User: The target is the Rapsyn myristoylation/linker region N-terminal domain-containing protein from Salmonidae.

Target sequence: MGQDQTKQQVEKGLKLYQANQTDKALHVWTKVLEKTSDPGGKFRVLGCLITAHSEMGKYKEMLKVKQRERESPCQIH

Starting nanobody, numbered sequentially: EVQLVESGGGLVQAGGFLRLSCELRGSTLSNYAMAWFRQAPGKEREFVAGMLRFTLYNEFVKGRFTISRDNAKSTVYLQMSSLKPEDTAIYFCARIRIPIDSGFDELFDYWGRGTQVTVSS

Here is the predicted structure of the unmutated complex.
């Protein structure tokens, strides 16, 4: 996968991610990572993948905290 | 406005050392992908090194160049050693569009004006 096609596919993933189609975005970016011969594109897509996974982890951890607060006794003001 | 200002380029003999600096103005470095690219006359711009939570190098500079950052100074560095005439180019600092913690708030790359590195044999 050349430099121009790599840019096009990275941008496709970004648009999907902006549209909350996260699974589709990750799939596009994973294919870029596997096929690209462009080191700059590789850096960009690795950044996208790592950042997206970090955001998913933060969201899941926030949900766990909110559930624990509902289930645990706490002071009421 | 976001601005990238490169410095530290110059003329050096083969085998020599240079340290390039890139100051990011109008933003913090934290959570942004920063990269160095280079362009020799008549050639396409090529990736040299990049940094966010990981470091990536182009294979032809690996082991000779080190990218680093100082978040307090909003500055990214490229330490170059064992320089070769084929490293002669204009070196550009860039902030690369990627998703960040709060979603996509940066959709375009920002580029500096570049700094010339010339390696004589």
């Amino acid at each position: 996968m050349g430099q121009d096609q790599t840019k096009q596919q990275v941008e496709k993933g970004l648009k999907l991610y902006q549209a909350n189609q996260t699974d589709k975005a990750l799939h596009v970016w994973t294919k870029v990572l596997e096929k690209t011969s462009d080191p700059g594109g590789k850096f960009r897509v690795l950044g996208c993948l790592i950042t997206a996974h970090s955001e998913m982890g933060k969201y899941k951890e926030m949900l766990k905290v909110k559930q624990r607060e509902r289930e645990s006794p706490c002071q009421i003001h | 406005e976001v601005q990238l200002v490169e410095s530290g380029g110059g003329l050096v003999q083969a085998g020599g050392f240079l340290r390039l600096s890139c100051e990011l103005r109008g933003s913090t470095l934290s959570n942004y992908a920063m990269a160095w690219f280079r362009q020799a006359p008549g050639k396409e711009r090529e990736f040299v090194a990049g940094m966010l939570r990981f470091t990536l190098y182009n294979e032809f500079v690996k082991g000779r160049f080190t990218i680093s950052r100082d978040n307090a100074k909003s500055t990214v560095y490229l330490q170059m050693s064992s320089l070769k005439p084929e490293d002669t180019a204009i070196y550009f600092c860039a902030r690369i569009r990627i998703p960040i913690d709060s979603g996509f708030d940066e959709l375009f790359d920002y580029w500096g004006r570049g700094t010339q590195v010339t390696v004589s044999s």

Advisor: All structures and binding outcomes here are predictions, with no measurements behind them.

User: Does the binder's I100V/L107M mutant bind more tightly or more loosely than the starting design?

Advisor: Neither; predicted binding is about the same, so the starting design stays. In CDR3, I100 grazes target T51 and E55, while V100, in a shifted pose, packs against Y17, W29, C48 and T51. Binder P99 loses target Y17, and M107 gives up a faint touch on Q18, perhaps offsetting the gain.

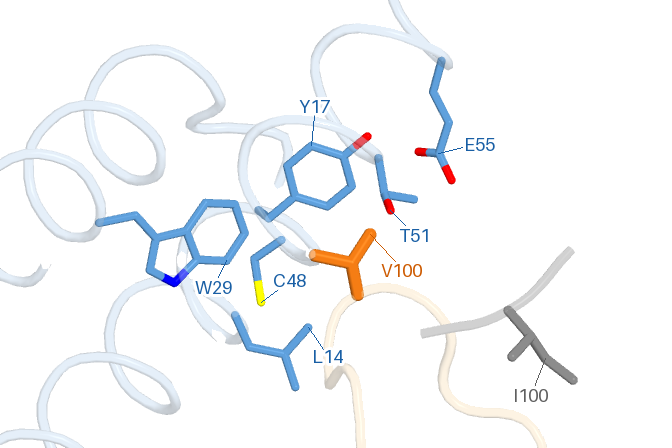
I100V (old side chain gray, new orange) near target Y17, W29, C48 and T51 (blue), with the old binder laid onto the new pose. Dashes in these pictures mark polar contacts in a single prediction; some don't hold up in repeat predictions, and the text doesn't count them.

User: Is G50R/R97Y a gain or a loss?

Advisor: A predicted loss. Binder G50 in CDR2 lies just beside target F43, and R97 in CDR3 forms a salt bridge with target E11, which tyrosine cannot do. The mutant has no reliable pose, so its contacts are unknown.

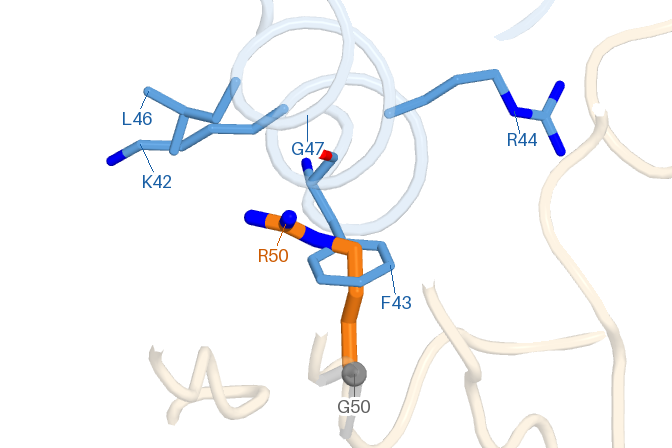
G50R near target F43 and R44, overlaid on the earlier pose.

User: Would L52N/I98V make binding stronger?

Advisor: Yes, it is predicted to, and this becomes the best design so far. In CDR2, L52 only skims target F43, G47 and T51, whereas N52 rests on F43. In CDR3, the smaller V98 keeps target G47 but loses C48. Neither replacement can be credited alone.

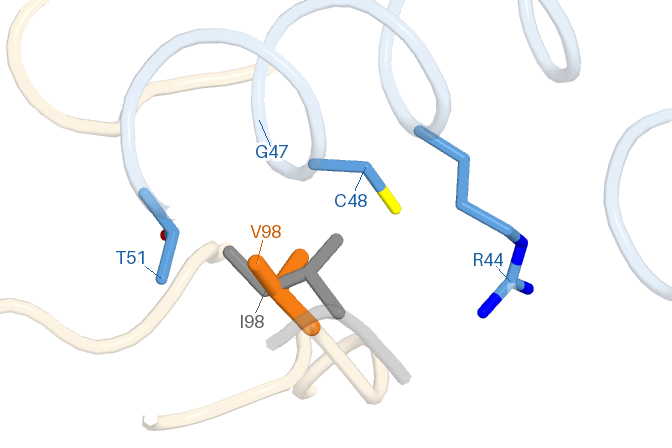
I98V near target G47, C48 and T51.

User: Does N58Y/P99F bind more tightly or more loosely than the best design so far?

Advisor: Far more loosely, by prediction, with no dependable pose. Binder N58 sits against target P39, and P99 against L14, Y17 and C48. Two aromatic rings may crowd these sites, and losing proline may loosen CDR3.

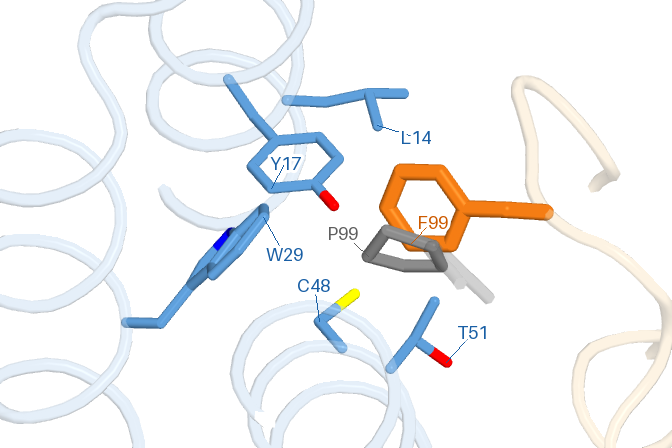
P99F near target L14, Y17, W29 and C48.

User: Is N52D/N58I a gain or a loss?

Advisor: A large predicted loss, with the binder's placement uncertain. Binder N52 and N58 touch target F43 and P39. Aspartate could put an unpaired charge beside the F43 ring, though isoleucine may share the blame.

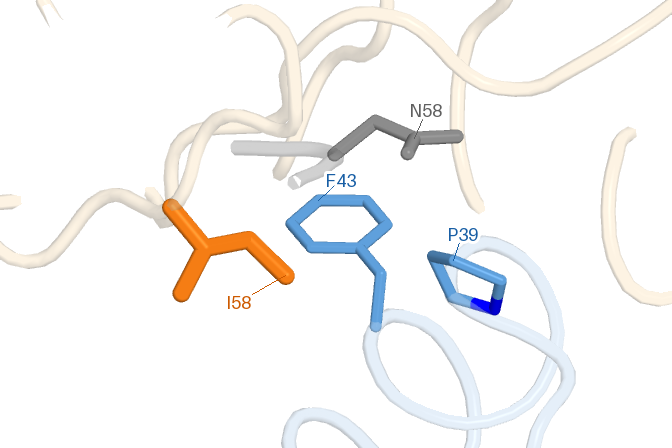
N58I near target P39 and F43, overlaid on the earlier pose.

User: Would I96V/F104W strengthen binding?

Advisor: No, it is expected to weaken sharply, and no convincing pose emerges. In CDR3, I96 leans on target F43 and R44, and F104 on Q18. Valine may fall short, or tryptophan may be too broad.

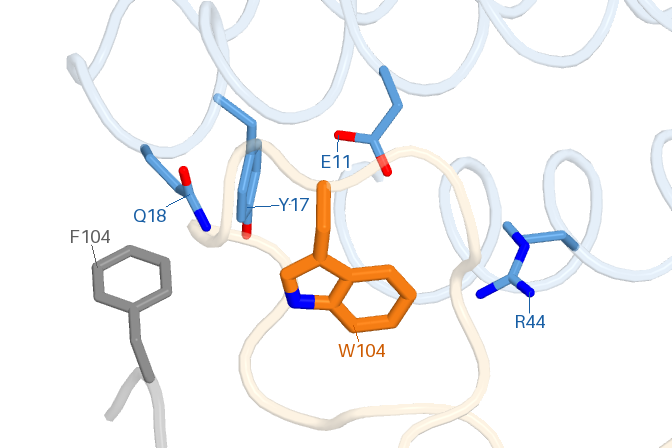
F104W near target Y17 and Q18, overlaid on the earlier pose.

User: Is L56F/R97I tighter or looser?

Advisor: Looser, as modelled. Binder F56 keeps target F43 but trades K42 for L46, and I97 touches L14 in place of the E11 salt bridge. The pose shifts, and binder F54 loses target F43, L46 and G47, so the new ring may be displacing its CDR2 neighbor.

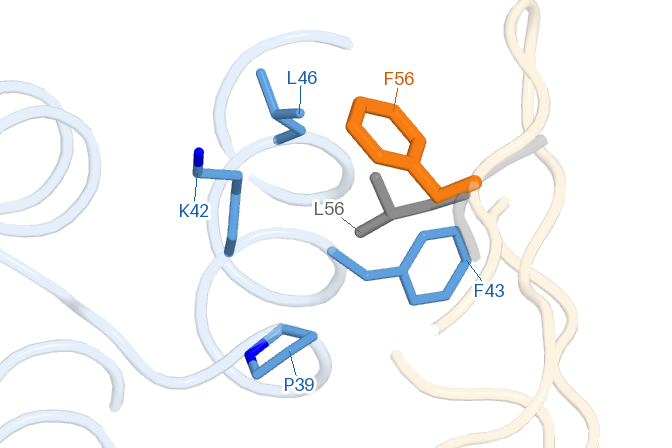
L56F near target K42, F43 and L46.

User: Is A35I/G50R a gain or a loss?

Advisor: A large computed loss, without a trustworthy pose. Binder A35 in CDR1 touches target F43, and G50 lies close by. Their small size probably leaves room for that ring.

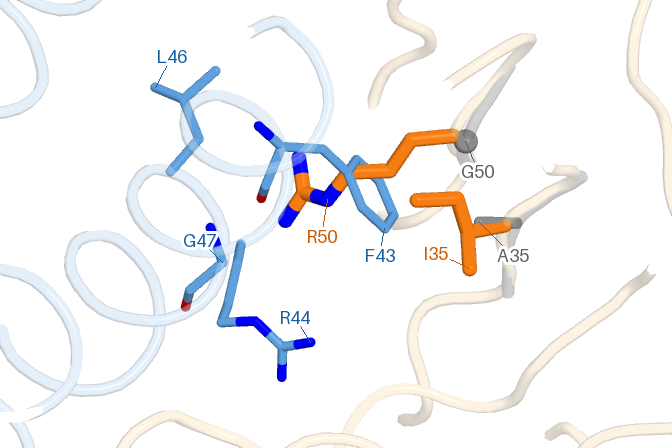
A35I/G50R near target F43 and R44, overlaid on the earlier pose.

User: Would F54W/I96W bind more strongly?

Advisor: No, predicted binding is much weaker, and the pose is unresolved. Binder F54 covers target F43, L46, G47 and I50, while I96 meets F43 and R44. Two tryptophans around F43 may be too much bulk.

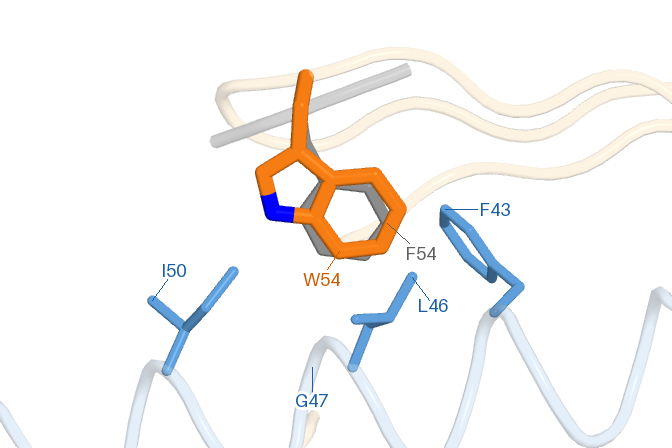
F54W near target F43, L46, G47 and I50.

User: Is N52L/R53S tighter or looser?

Advisor: Much tighter, by prediction, making it the best design so far. The restored binder L52 rests on target G47, where N52 touched F43. R53 brushes target I50 and S54, and S53 only I50. Binder V98 gains target T51 and P99 gains A52, while F104 loses Q18. Shedding a long, charged side chain may let the loops settle, but the replacements are not tested separately.

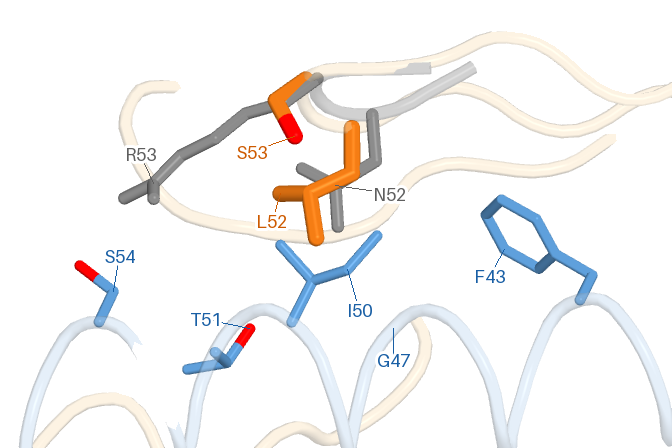
N52L/R53S near target F43, G47, I50 and S54.

User: Is G50P/F54P a gain or a loss?

Advisor: A large predicted loss, with no credible pose. Proline cannot reproduce binder F54's broad cover of target F43, L46, G47 and I50, and two prolines may distort CDR2.

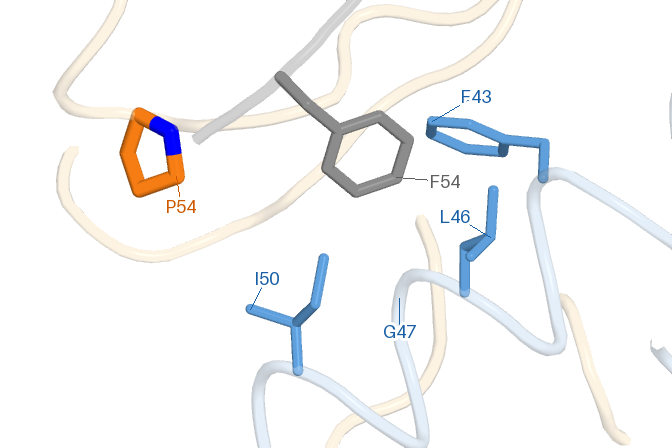
F54P near target F43, L46, G47 and I50, overlaid on the earlier pose.

User: Would M34W/I96W strengthen binding?

Advisor: No, it is predicted to weaken. Binder W34 only grazes target F43, as methionine does, and W96 keeps F43 and R44. Binder F104 gains target L14 and Q18, but A35 loses F43, suggesting that the added bulk disturbs the ring's seat.

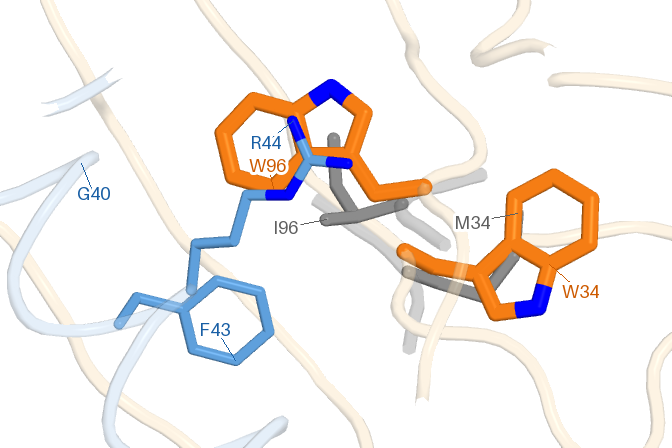
M34W/I96W near target G40, F43 and R44.

User: Is L52I/D109Y tighter or looser?

Advisor: Far looser, as computed, and the binder cannot be placed reliably. Tyrosine removes the charge that pairs CDR3's D109 with target R44. Isoleucine, branching nearer the backbone, may also fit target G47 less well than leucine.

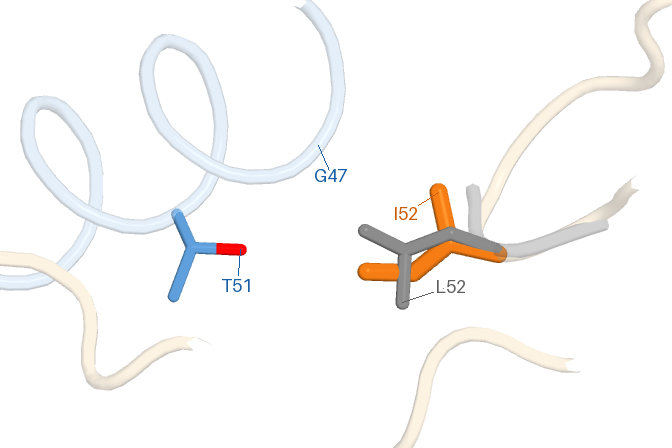
L52I near target G47 and T51, overlaid on the earlier pose.

User: Is G50F/S53K a gain or a loss?

Advisor: A large modelled loss, lacking a clear pose. Binder G50 and S53 only skirt target F43 and I50. Phenylalanine may crowd F43, and lysine brings back a long, positive side chain at 53.

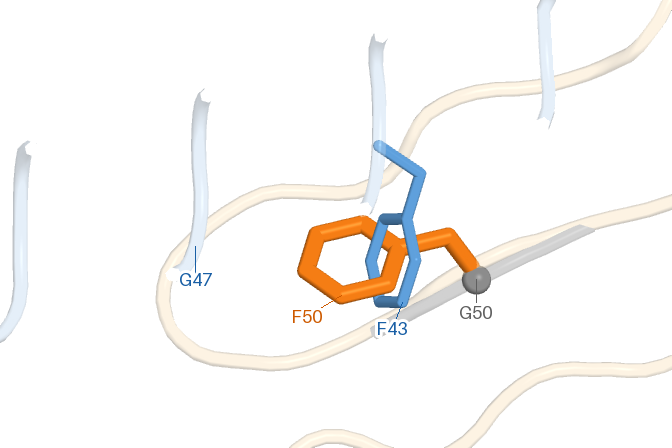
G50F near target F43 and G47, overlaid on the earlier pose.

User: Would I96G/P99L make binding stronger?

Advisor: No, much weaker binding is predicted. Binder G96 loses target F43 and hardly reaches R44. L99 keeps target Y17, W29 and T51 but drops L14, C48 and A52. As the pose shifts, binder A35 leaves F43, and R97 leaves E11 and L14. New contacts from binder D101, L107 and F108 apparently cannot compensate.

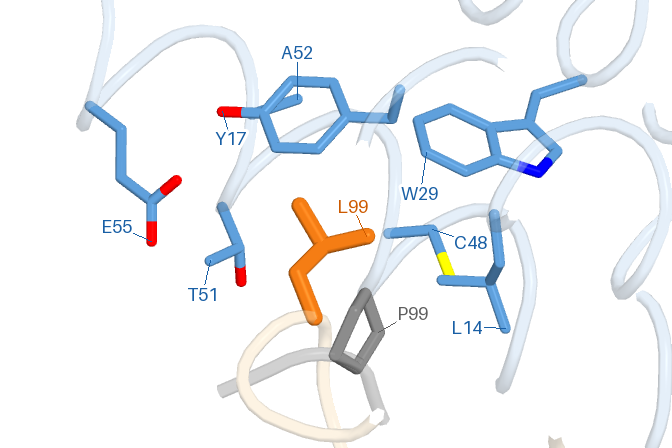
P99L near target Y17, W29, C48 and T51, with the old binder laid onto the new pose.

User: Is G50I/D109Y tighter or looser?

Advisor: Far looser, by prediction, with no settled pose. The binder gains bulk beside target F43 and loses its acidic partner for R44. Either could be responsible.

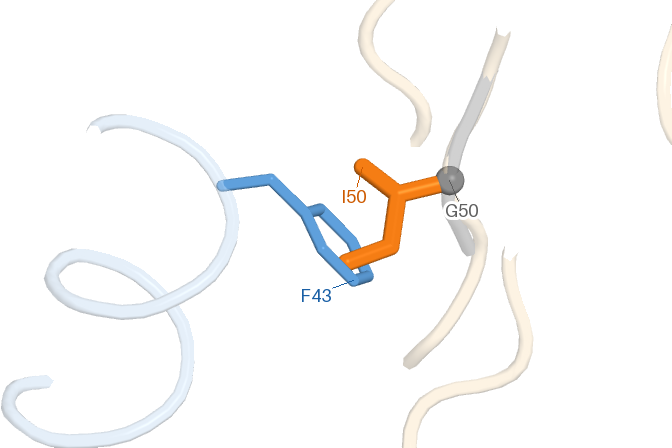
G50I near target F43, overlaid on the earlier pose.

User: Is S30N/S102L a gain or a loss?

Advisor: A predicted gain, and it becomes the best design so far. Binder position 30 in CDR1 makes no lasting contact either way. S102 in CDR3 makes none either, but L102 packs against target E55 and Y59, and binder D101 gains a backbone hydrogen bond to E55. The added nonpolar contact is the likelier cause, though it is not isolated.

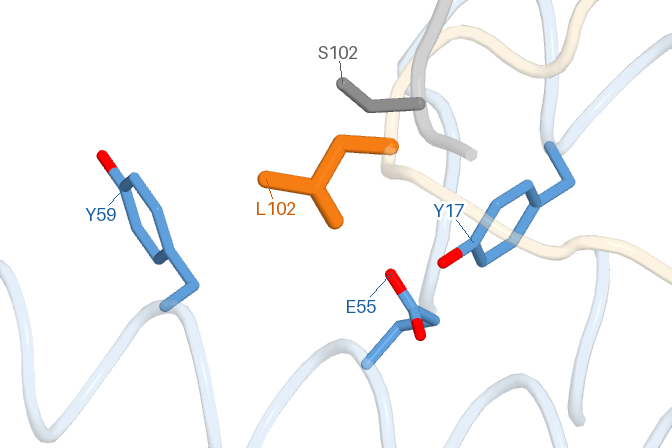
S102L near target Y17, E55 and Y59.

User: Which design is best overall?

Advisor: That one, carrying S30N/R53S/I98V/S102L. It is predicted to bind far better than the start, with a confidently modelled interface.

Final sequence: EVQLVESGGGLVQAGGFLRLSCELRGSTLNNYAMAWFRQAPGKEREFVAGMLSFTLYNEFVKGRFTISRDNAKSTVYLQMSSLKPEDTAIYFCARIRVPIDLGFDELFDYWGRGTQVTVSS

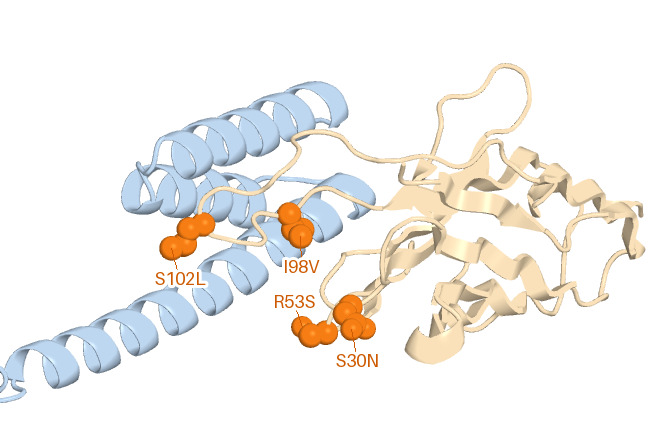
The final complex, with the target pale blue, the binder pale orange and side chains that differ from the start as orange spheres.

User: What does this target want from a binder?

Advisor: The predictions favor a snug, nonpolar seat for target F43: small binder A33, A35 and G50, aromatic F47 and F54, and aliphatic L56 and I96. Binder L52 and V98 cover target G47, while compact P99 fits among Y17, W29, C48, T51 and A52. Binder R97 and D109 supply opposite charges to target E11 and R44. At the edge, a small serine at binder 53 and a leucine at 102, reaching target E55 and Y59, accompany predicted gains.

The predictions argue against extra bulk around target F43, especially at binder 50, against shrinking I96 or replacing F54 or P99, and against breaking either salt bridge. Every mutant pairs two replacements, so these preferences remain inferences.